# Editing an antibody Fv against an Actinoplanes DUF3052 protein

The target was a DUF3052 family protein from Actinoplanes, and the binder was an antibody Fv.

Target sequence: MSKTIAEKLLIKPNTTVWLSDPAHVALLTPMPEGVREAGALATASTAVLFVEDAASARKKLDEHRADLTKPAAFWVAYPKGNKADINRDTLWPIVADFDMRPCGQVAIDDRWSGLRFRPNREGEERFTGGAK

Starting design: VH: EVQLVESGGGVVQPGRSLRLSCAASGFTLKDYNMHWVRQAPGKGLEWVAVIWDFADLKYYADSVKGRFTISRDNSKSTLYLQMNNLRAEDTAVYYCARTGTDEDNDSEDWQYYLEYWGQGTLVTVSS VL: QSVLTQPPSVSAAPGQKVTISCSGSSSNIDIDDLSWYQQLPGTAPKLLIYDVVYPASGIPDRFSGSKSGTSATLGITGLQTGDEADYYCGTWDDYLDVWVFGGGTKLTVL

Modelled complex:
């Protein structure tokens, strides 16, 4: 037995989910009991922001800047492979400019991967990775 | 078959340094999250540090933060723990451990459970 | 005290059943999946249960796990003298950015 994609994304029963592209909701089925779609990122328990490339990632993050820290679980989904200028290693530095850092990773399907981010805490410096 | 073999333990005086090694075989080290866990004599397990396969992201227990450094050399398939400014309370058996994989054998997901363990190496810090 | 709380010991006769509890918080057990480890005397720990409920390879089905909210339970039925060991729960804590173990539970059979 294995976890569903919704369970891997920390989607809990009787909570709300927001996707930046509602057409992608099928990727997250089956959902836990009682899960509903939120009308906005700001009101979601779990949010999944789909980005296509670095420019769209920066634009979408900036559009939602005031609300990025409101969901209990915030994910940015990006395309697998190296067909665009976005991948795991280029995504986290972009999100770091929004005072967040990675705290989880999942494969969503054959096309999409997700990184989970949390806000920087008081006293934490901008995230620069652990390689140094 | 996965094997983890720790080495580099010994008796050292307080304030000194020691470097532990964990030789890994049967898997590609860079693809997995790797942990150090210690156990003081007669005590329970205490987690020490992790290095993730992602960006070599590193986290430490508060008790060792600033004194210990986890690292790896993927070309030698070896995990390291550099222990500086050792204290008596650092006396323990030190284990390295590797996380598991999900059901479809995809190591891309962050896995938290510690599936494989070495046999440990003893560090004794005493005057 | 450990972030995860376990009873220090439990005991039962061979053939009986025991449960071992692990209590945590909303930043660990509630969010992240918990695992259980067995440490036989004089040996390294080994994985017993992962992702709350799944037995590790080679673990008999008389070992079982469950979770409710911020608490988890390891169940062992048909106790054998070879089950005498220390048992630890462990999980990641999302707030502290650390792995945490429970304090351990010594199981005595007989």
């Amino acid at each position: 037995m294995s976890k569903t994609i919704a369970e891997k994304l920390l989607i809990k029963p009787n909570t709300t989910v927001w996707l930046s592209d509602p057409a992608h909701v099928a990727l997250l089925t089956p959902m836990p009991e009682g899960v509903r779609e939120a009308g906005a990122l700001a009101t979601a328990s779990t949010a999944v922001l789909f980005v296509e490339d670095a420019a769209s990632a920066r634009k979408k993050l900036d559009e939602h800047r005031a609300d990025l820290t409101k969901p209990a679980a915030f994910w940015v989904a990006y395309p697998k492979g190296n067909k665009a200028d976005i991948n795991r290693d280029t995504l986290w530095p972009i999100v770091a400019d929004f005072d967040m850092r990675p705290c989880g990773q999942v494969a969503i399907d054959d096309r999409w991967s997700g990184l989970r981010f949390r806000p920087n805490r008081e006293g934490e410096e901008r995230f620069t990775g652990g390689a140094k | 078959e996965v094997q983890l073999v720790e080495s580099g333990g010994g008796v050292v005086q307080p304030g000194r340094s020691l470097r532990l090694s964990c030789a890994a075989s049967g898997f590609t080290l860079k693809d997995y999250n790797m942990h150090w866990v210690r156990q003081a004599p007669g005590k329970g397990l205490e987690w020490v540090a992790v290095i993730w396969d992602f960006a070599d992201l590193k986290y430490y227990a508060d008790s060792v933060k600033g004194r210990f450094t986890i690292s790896r050399d993927n070309s030698k398939s070896t995990l390291y723990l550099q222990m500086n400014n050792l204290r008596a309370e650092d006396t323990a058996v030190y284990y390295c451990a590797r996380t598991g994989t999900d059901e479809d054998n995809d190591s891309e997901d962050w896995q938290y459970y510690l599936e494989y363990w070495g046999q440990g190496t003893l560090v004794t810090v005493s005057s | 005290q450990s972030v995860l709380t376990q009873p220090p010991s439990v005991s039962a006769a061979p053939g009986q059943k025991v449960t071992i509890s692990c209590s945590g918080s909303s930043s660990n057990i509630d969010i992240d999946d918990l695992s259980w480890y067995q440490q036989l005397p004089g040996t390294a720990p080994k994985l017993l249960i992962y992702d709350v409920v799944y037995p590790a390879s080679g673990i008999p089905d008389r070992f079982s796990g469950s979770k409710s909210g911020t608490s988890a339970t390891l169940g062992i039925t048909g106790l054998q003298t070879g089950d005498e060991a220390d048992y630890y729960c462990g999980t990641w804590d999302d707030y502290l950015d650390v792995w945490v173990f429970g304090g351990g539970t010594k199981l005595t059979v007989l």

Numbering runs sequentially along each chain and follows no antibody scheme. Binder residues are labelled heavy or light, and all others are the target's.

The site comprised a strand from Pro102 to Ala107, a neighbouring patch containing Trp92, Leu115 and Phe127, and basic residues including Lys3, Lys8, Arg116, Arg118 and Arg121. In the starting design, CDR-H2 covered the patch, CDR-H3 met the strand, and the light chain faced much of the positive charge. All structures and outcomes here were computed, and none was confirmed by experiment.

## Round 1: heavy A55Y and light D97E

Introducing heavy A55Y and light D97E increased the binder's predicted affinity, and this design became the running best. In CDR-H2, heavy Ala55 had made a backbone hydrogen bond with Gly130. The tyrosine instead hydrogen-bonded to Asp89 and Trp92 and lay against Trp92 and Gly129. In CDR-L3, light Glu97 kept the salt bridges to Arg118 and Arg121, while light Asp94 lost a backbone hydrogen bond to Arg121. The added aromatic surface was the likelier source of the gain, although neither edit was tested alone.

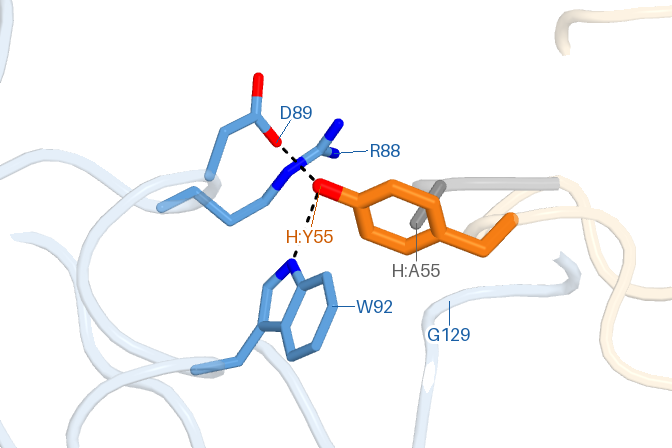
Heavy A55Y, with the old side chain in gray, the new one in orange, and target Arg88, Asp89, Trp92 and Gly129 in blue. Only one of the repeated predictions is pictured each time, with dashes for its possible hydrogen bonds; only those that persist from model to model count as bonds in the text.

## Round 2: heavy E108I and light D33N

With heavy E108I and light D33N, the modelled association seemed to hold, and the running best stayed in place. In CDR-H3, heavy Ile108 kept the backbone hydrogen bond to Gln105 but gave up the glutamate's strand packing and its bond to Ser113. In CDR-L1, light Asn33 turned a marginal contact with Lys3 into a hydrogen bond. These changes may have offset each other or simply mattered little.

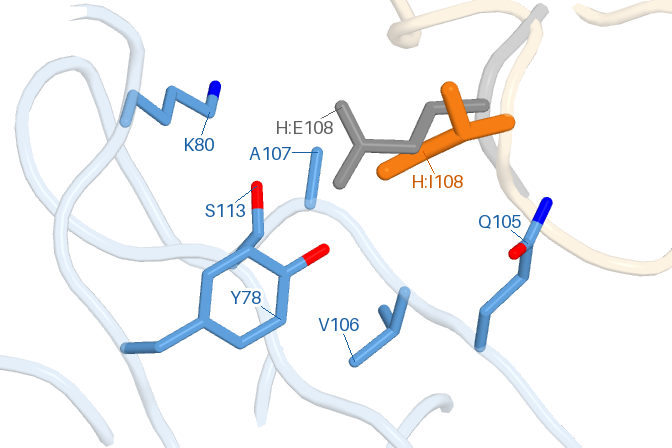
Heavy E108I beside target Gln105, Val106, Ala107 and Ser113.

## Round 3: heavy D56G/E103Y/W110R

With heavy D56G/E103Y/W110R, the binder was predicted to bind far less tightly. Heavy Trp110 had rested along Cys103, Gly104 and Gln105, pairing its backbone with that of Gln105, whereas the other edited residues had no consistent contact. Removing the indole was a plausible cost, but the variant could not be placed reliably, so the cause stayed open.

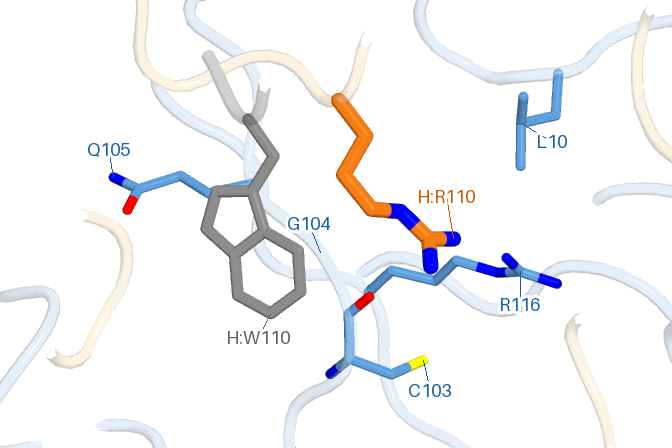
Heavy W110R beside target Cys103, Gly104 and Gln105.

## Round 4: heavy F54Y/L57Y

The binder was altered by heavy F54Y/L57Y, and its predicted grip loosened. Heavy Phe54 had nestled among Arg88, Pro102, Leu115 and Phe127, and the tyrosine kept only Arg88. Neighbouring heavy Tyr55 lost its hydrogen bonds and its packing on Gly129, while heavy Tyr57 met Phe127 as the leucine had. A hydroxyl is costly to bury among nonpolar groups, which may have displaced the ring at heavy position 54.

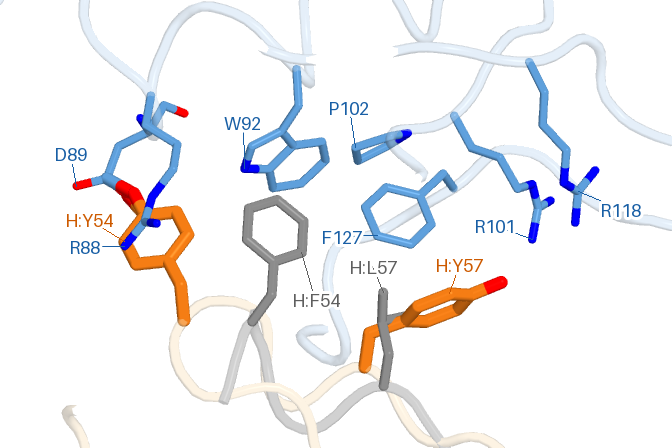
Heavy F54Y/L57Y among target Arg88, Asp89, Trp92, Pro102 and Phe127.

## Round 5: heavy Y55R/D102V and light I29V

Introducing heavy Y55R/D102V and light I29V left predicted affinity about unchanged, and the edits were not kept. Heavy Arg55 lost the tyrosine's contacts with Asp89 and Trp92, but still lay against Gly129 and now bonded to its backbone. Heavy Val102 gave up a salt bridge to Lys8, and light position 29 had no steady contact either way. The lost interactions were apparently dispensable or compensated.

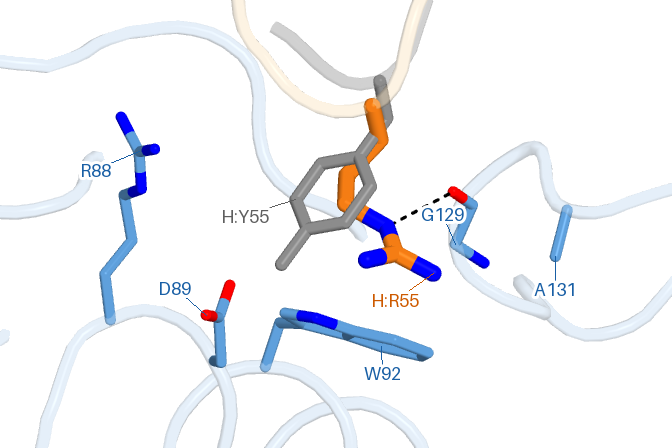
Heavy Y55R beside target Asp89, Trp92 and Gly129.

## Round 6: heavy F54P and light D51A/Y95F

With heavy F54P and light D51A/Y95F, the computed association deteriorated sharply, and no dependable structure emerged. Light Asp51 had leaned on Lys3, and light Tyr95 had made a backbone hydrogen bond to Arg121. Proline removed the heavy Phe54 ring from the nonpolar patch and would also restrict the loop's backbone, making it a reasonable but unproven suspect.

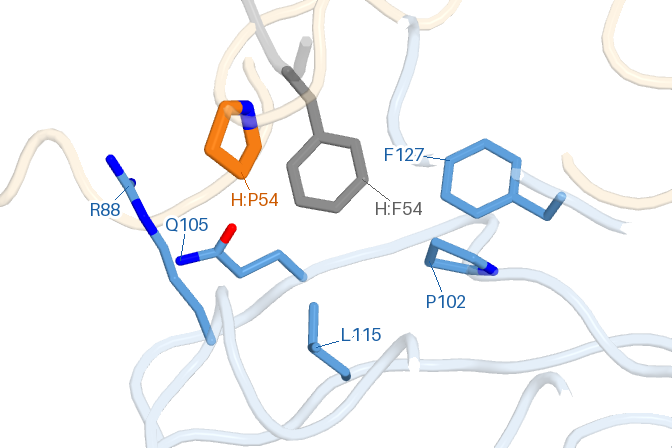
Heavy F54P among target Arg88, Pro102, Leu115 and Phe127.

## Round 7: heavy N105M/D109N and light Y95I

With heavy N105M/D109N and light Y95I, the binder appeared in the prediction to bind less tightly. Heavy Asp109 had formed a salt bridge with Lys8, touched Val106 and bonded to the Ala107 backbone. The neutral asparagine made only glancing contacts, and heavy Glu108 and heavy Trp110 lost their hydrogen bonds too. Heavy Met105 found no steady partner, and light Ile95 kept the backbone bond to Arg121. The carboxylate therefore probably helped hold CDR-H3 against the strand.

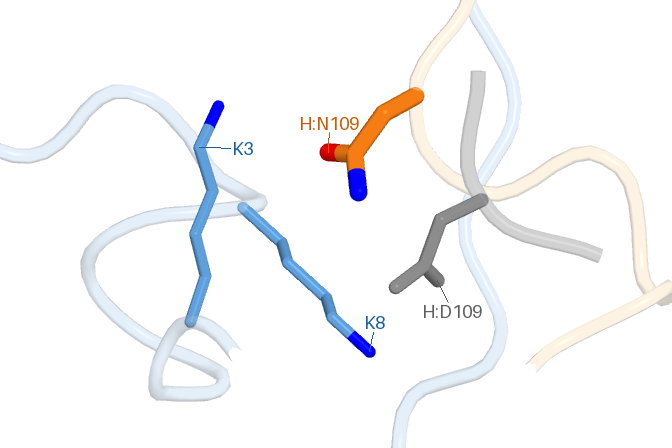
Heavy D109N near target Lys3 and Lys8, with the old binder laid onto the new pose.

## Round 8: heavy Y55F/D104G and light D33E

The binder was altered by heavy Y55F/D104G and light D33E. Its predicted grip stayed much as it was, and the running best stood. Heavy Phe55 lost the tyrosine's hydrogen bonds but still packed against Trp92 and Gly129. The other edited positions remained peripheral, and light Tyr95 gained packing on Arg121. Together with round 5, this suggested that bulk reaching Gly129 mattered more than the hydroxyl.

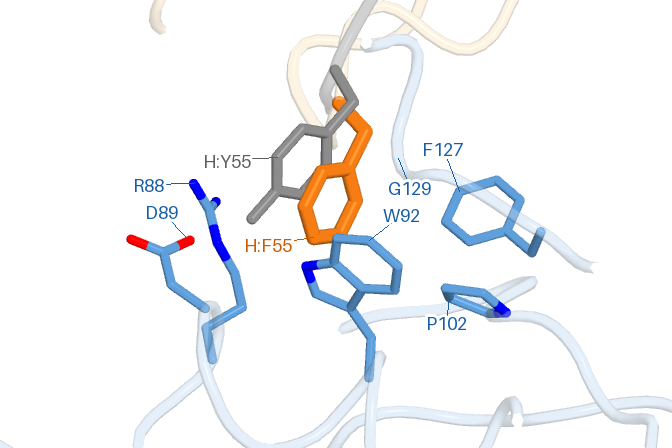
Heavy Y55F beside target Asp89, Trp92, Phe127 and Gly129.

## Round 9: heavy F54Y/E108F and light Y54W

Introducing heavy F54Y/E108F and light Y54W greatly decreased predicted affinity. Each edit enlarged a residue already in contact: heavy Phe54 on the patch, heavy Glu108 on the strand, and light Tyr54, in CDR-L2, against Met1 and Ser2. Crowding was possible, but the modelled complex was too uncertain to show it.

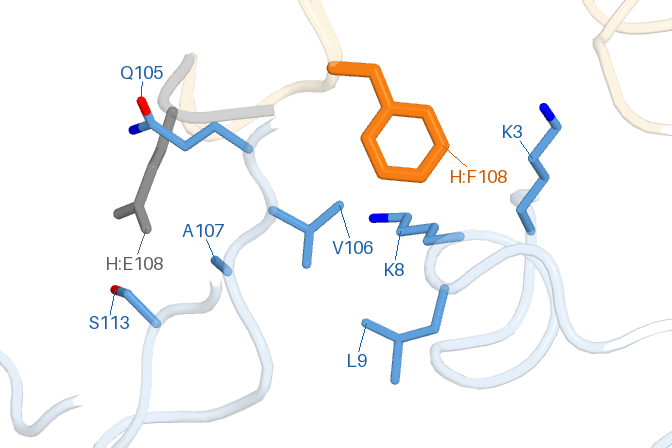
Heavy E108F near target Gln105, Val106, Ala107 and Ser113, with the variant laid onto the earlier design's pose.

## Round 10: light D30S/D51G

With light D30S/D51G, the modelled association seemed to hold, and neither edit was carried forward. Light Ser30 replaced a salt bridge to Lys12 with a hydrogen bond, and light Gly51 lost the packing on Lys3. Neither charge appeared essential, perhaps because flexible lysines are readily satisfied by water.

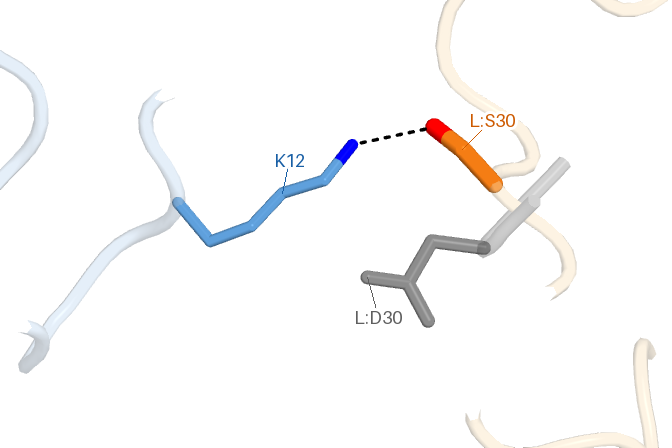
Light D30S beside target Lys12.

## Round 11: heavy F54Y and light D94T/Y95D

With heavy F54Y and light D94T/Y95D, the binder was predicted to bind less tightly. Heavy Tyr54 again left the nonpolar residues, settling against Arg88 and Asp89. Heavy Tyr55 moved onto Arg88, Pro102 and Leu115 at the expense of its hydrogen bonds and Gly129 contact. The light edits also removed the salt bridge to Arg116 and the backbone bond to Arg121, so either chain could have contributed.

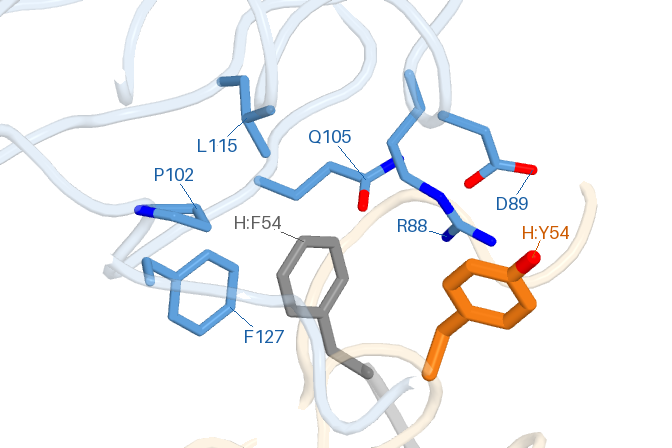
Heavy F54Y among target Arg88, Asp89, Pro102 and Leu115.

## Round 12: heavy D53S/S107D/W110R

The binder was altered by heavy D53S/S107D/W110R. Its predicted grip tightened, making this the running best. Heavy Arg110 gave up the tryptophan's strand contacts and only grazed Lys8, and heavy Glu108 lost its hydrogen bonds. As the pose shifted, heavy Phe54 left Arg88 and took over Cys103, Gly104 and Gln105. Heavy Asp107 brushed the strand, and heavy Ser53 had no steady contact.

The gain may have come from this repacking, since the new side chains touched so little. Heavy W110R had also featured in the steep drop of round 3, showing that one combination cannot settle an edit's worth.

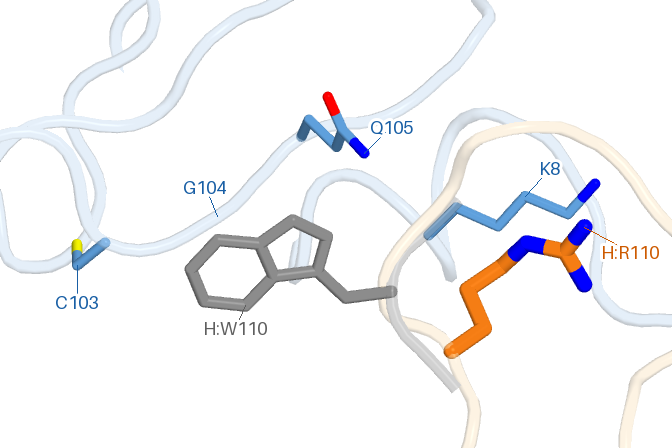
Heavy W110R near target Lys8, Cys103, Gly104 and Gln105.

## Round 13: heavy L57P/E108S

Introducing heavy L57P/E108S greatly decreased predicted affinity. Heavy Pro57 scarcely reached Phe127, where the leucine had packed. Heavy Ser108 gained a backbone bond with Gln105, but the binder shifted: heavy Phe54 traded Pro102 and Cys103 for Arg88, and heavy Tyr55 lost its bond to Asp89. Disturbing CDR-H2 probably outweighed the new bond.

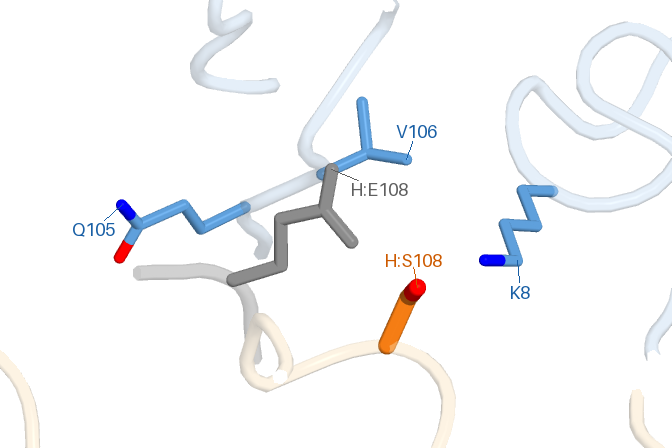
Heavy E108S near target Lys8, Gln105 and Val106, with the old binder laid onto the new pose.

## Round 14: heavy D104A/D107S and light D94N

With heavy D104A/D107S and light D94N, the computed association deteriorated steeply. Heavy Ala104 lost the aspartate's hydrogen bond and packing with Ser2, light Asn94 lost the salt bridge to Arg116, and heavy Ser107 only skimmed Gln105. Removing three negative charges at a basic site, with no new contact in return, was a likely explanation.

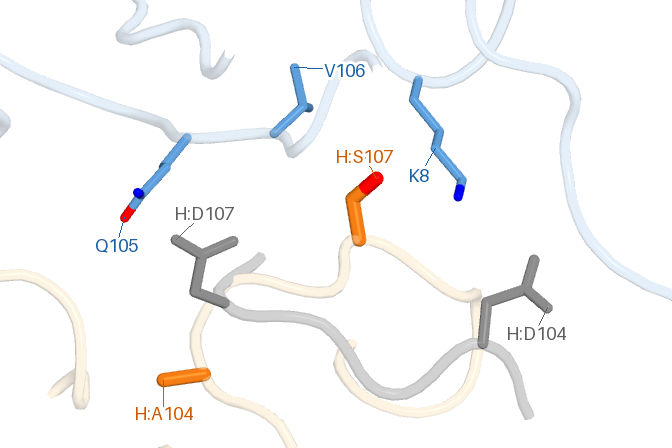
Heavy D104A/D107S with target Lys8, Gln105 and Val106, the old binder laid onto the new pose.

## Round 15: heavy E103Y and light I31L/D94P

With heavy E103Y and light I31L/D94P, the binder was predicted to bind more tightly and became the running best. Light Pro94 exchanged the Arg116 salt bridge for packing on Leu10 and a backbone hydrogen bond to Arg116, compensation that threonine and asparagine had not offered. The pose shifted, light Tyr95 reached Ala72, and heavy Asp109 left Gly104 and regained its salt bridge to Lys8, while heavy Asp104 lost its bond to Ser2. Heavy Tyr103 and light Leu31 made no steady contact, so the rigid, nonpolar proline was the likeliest contributor, though it was never tested alone.

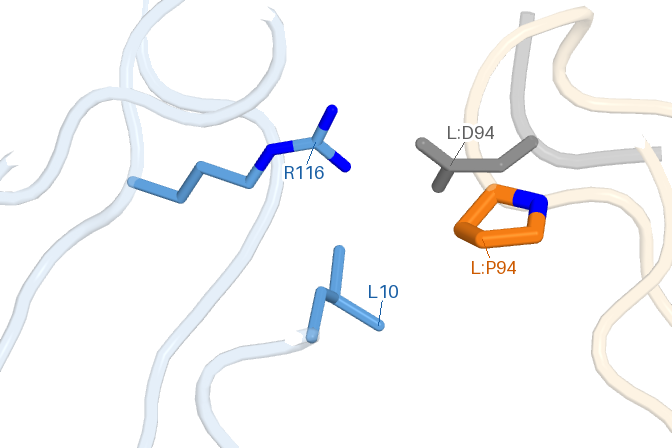
Light D94P beside target Leu10 and Arg116.

## What the predictions favored

The overall best design came from round 15 and carried heavy D53S/A55Y/E103Y/S107D/W110R and light I31L/D94P/D97E. It was predicted to bind far better than the start, with moderate confidence in the modelled interface.

Final design: VH: EVQLVESGGGVVQPGRSLRLSCAASGFTLKDYNMHWVRQAPGKGLEWVAVIWSFYDLKYYADSVKGRFTISRDNSKSTLYLQMNNLRAEDTAVYYCARTGTDYDNDDEDRQYYLEYWGQGTLVTVSS VL: QSVLTQPPSVSAAPGQKVTISCSGSSSNIDLDDLSWYQQLPGTAPKLLIYDVVYPASGIPDRFSGSKSGTSATLGITGLQTGDEADYYCGTWDPYLEVWVFGGGTKLTVL

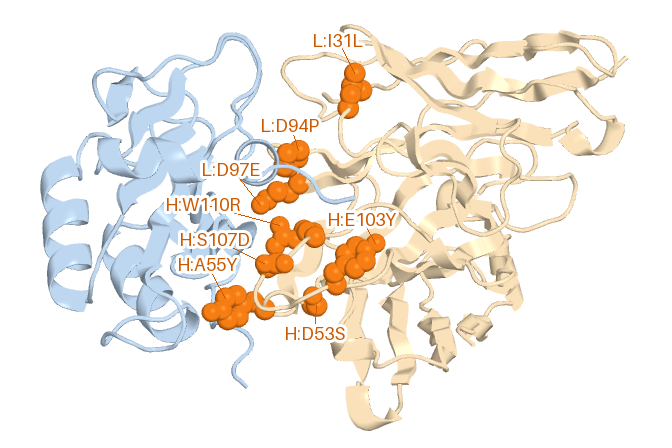
The final complex, with the target in pale blue, the binder in pale orange, and side chains that differ from the start as orange spheres.

The predictions favored a largely hydrophobic CDR-H2: phenylalanine at heavy 54 against the strand and Leu115, a large residue such as tyrosine at heavy 55 reaching Gly129, and leucine at heavy 57 on Phe127. Around it they favored acids facing basic residues, with heavy Asp109 at Lys8 and light Glu97 at Arg118 and Arg121. Proline at light 94 suited Leu10, while the acids at light 30, 33 and 51 appeared replaceable.

The changes to avoid, all judged in combinations, were tyrosine at heavy 54, proline at heavy 54 or 57, and neutralizing heavy Asp109 or several aspartates together without supplying a new contact.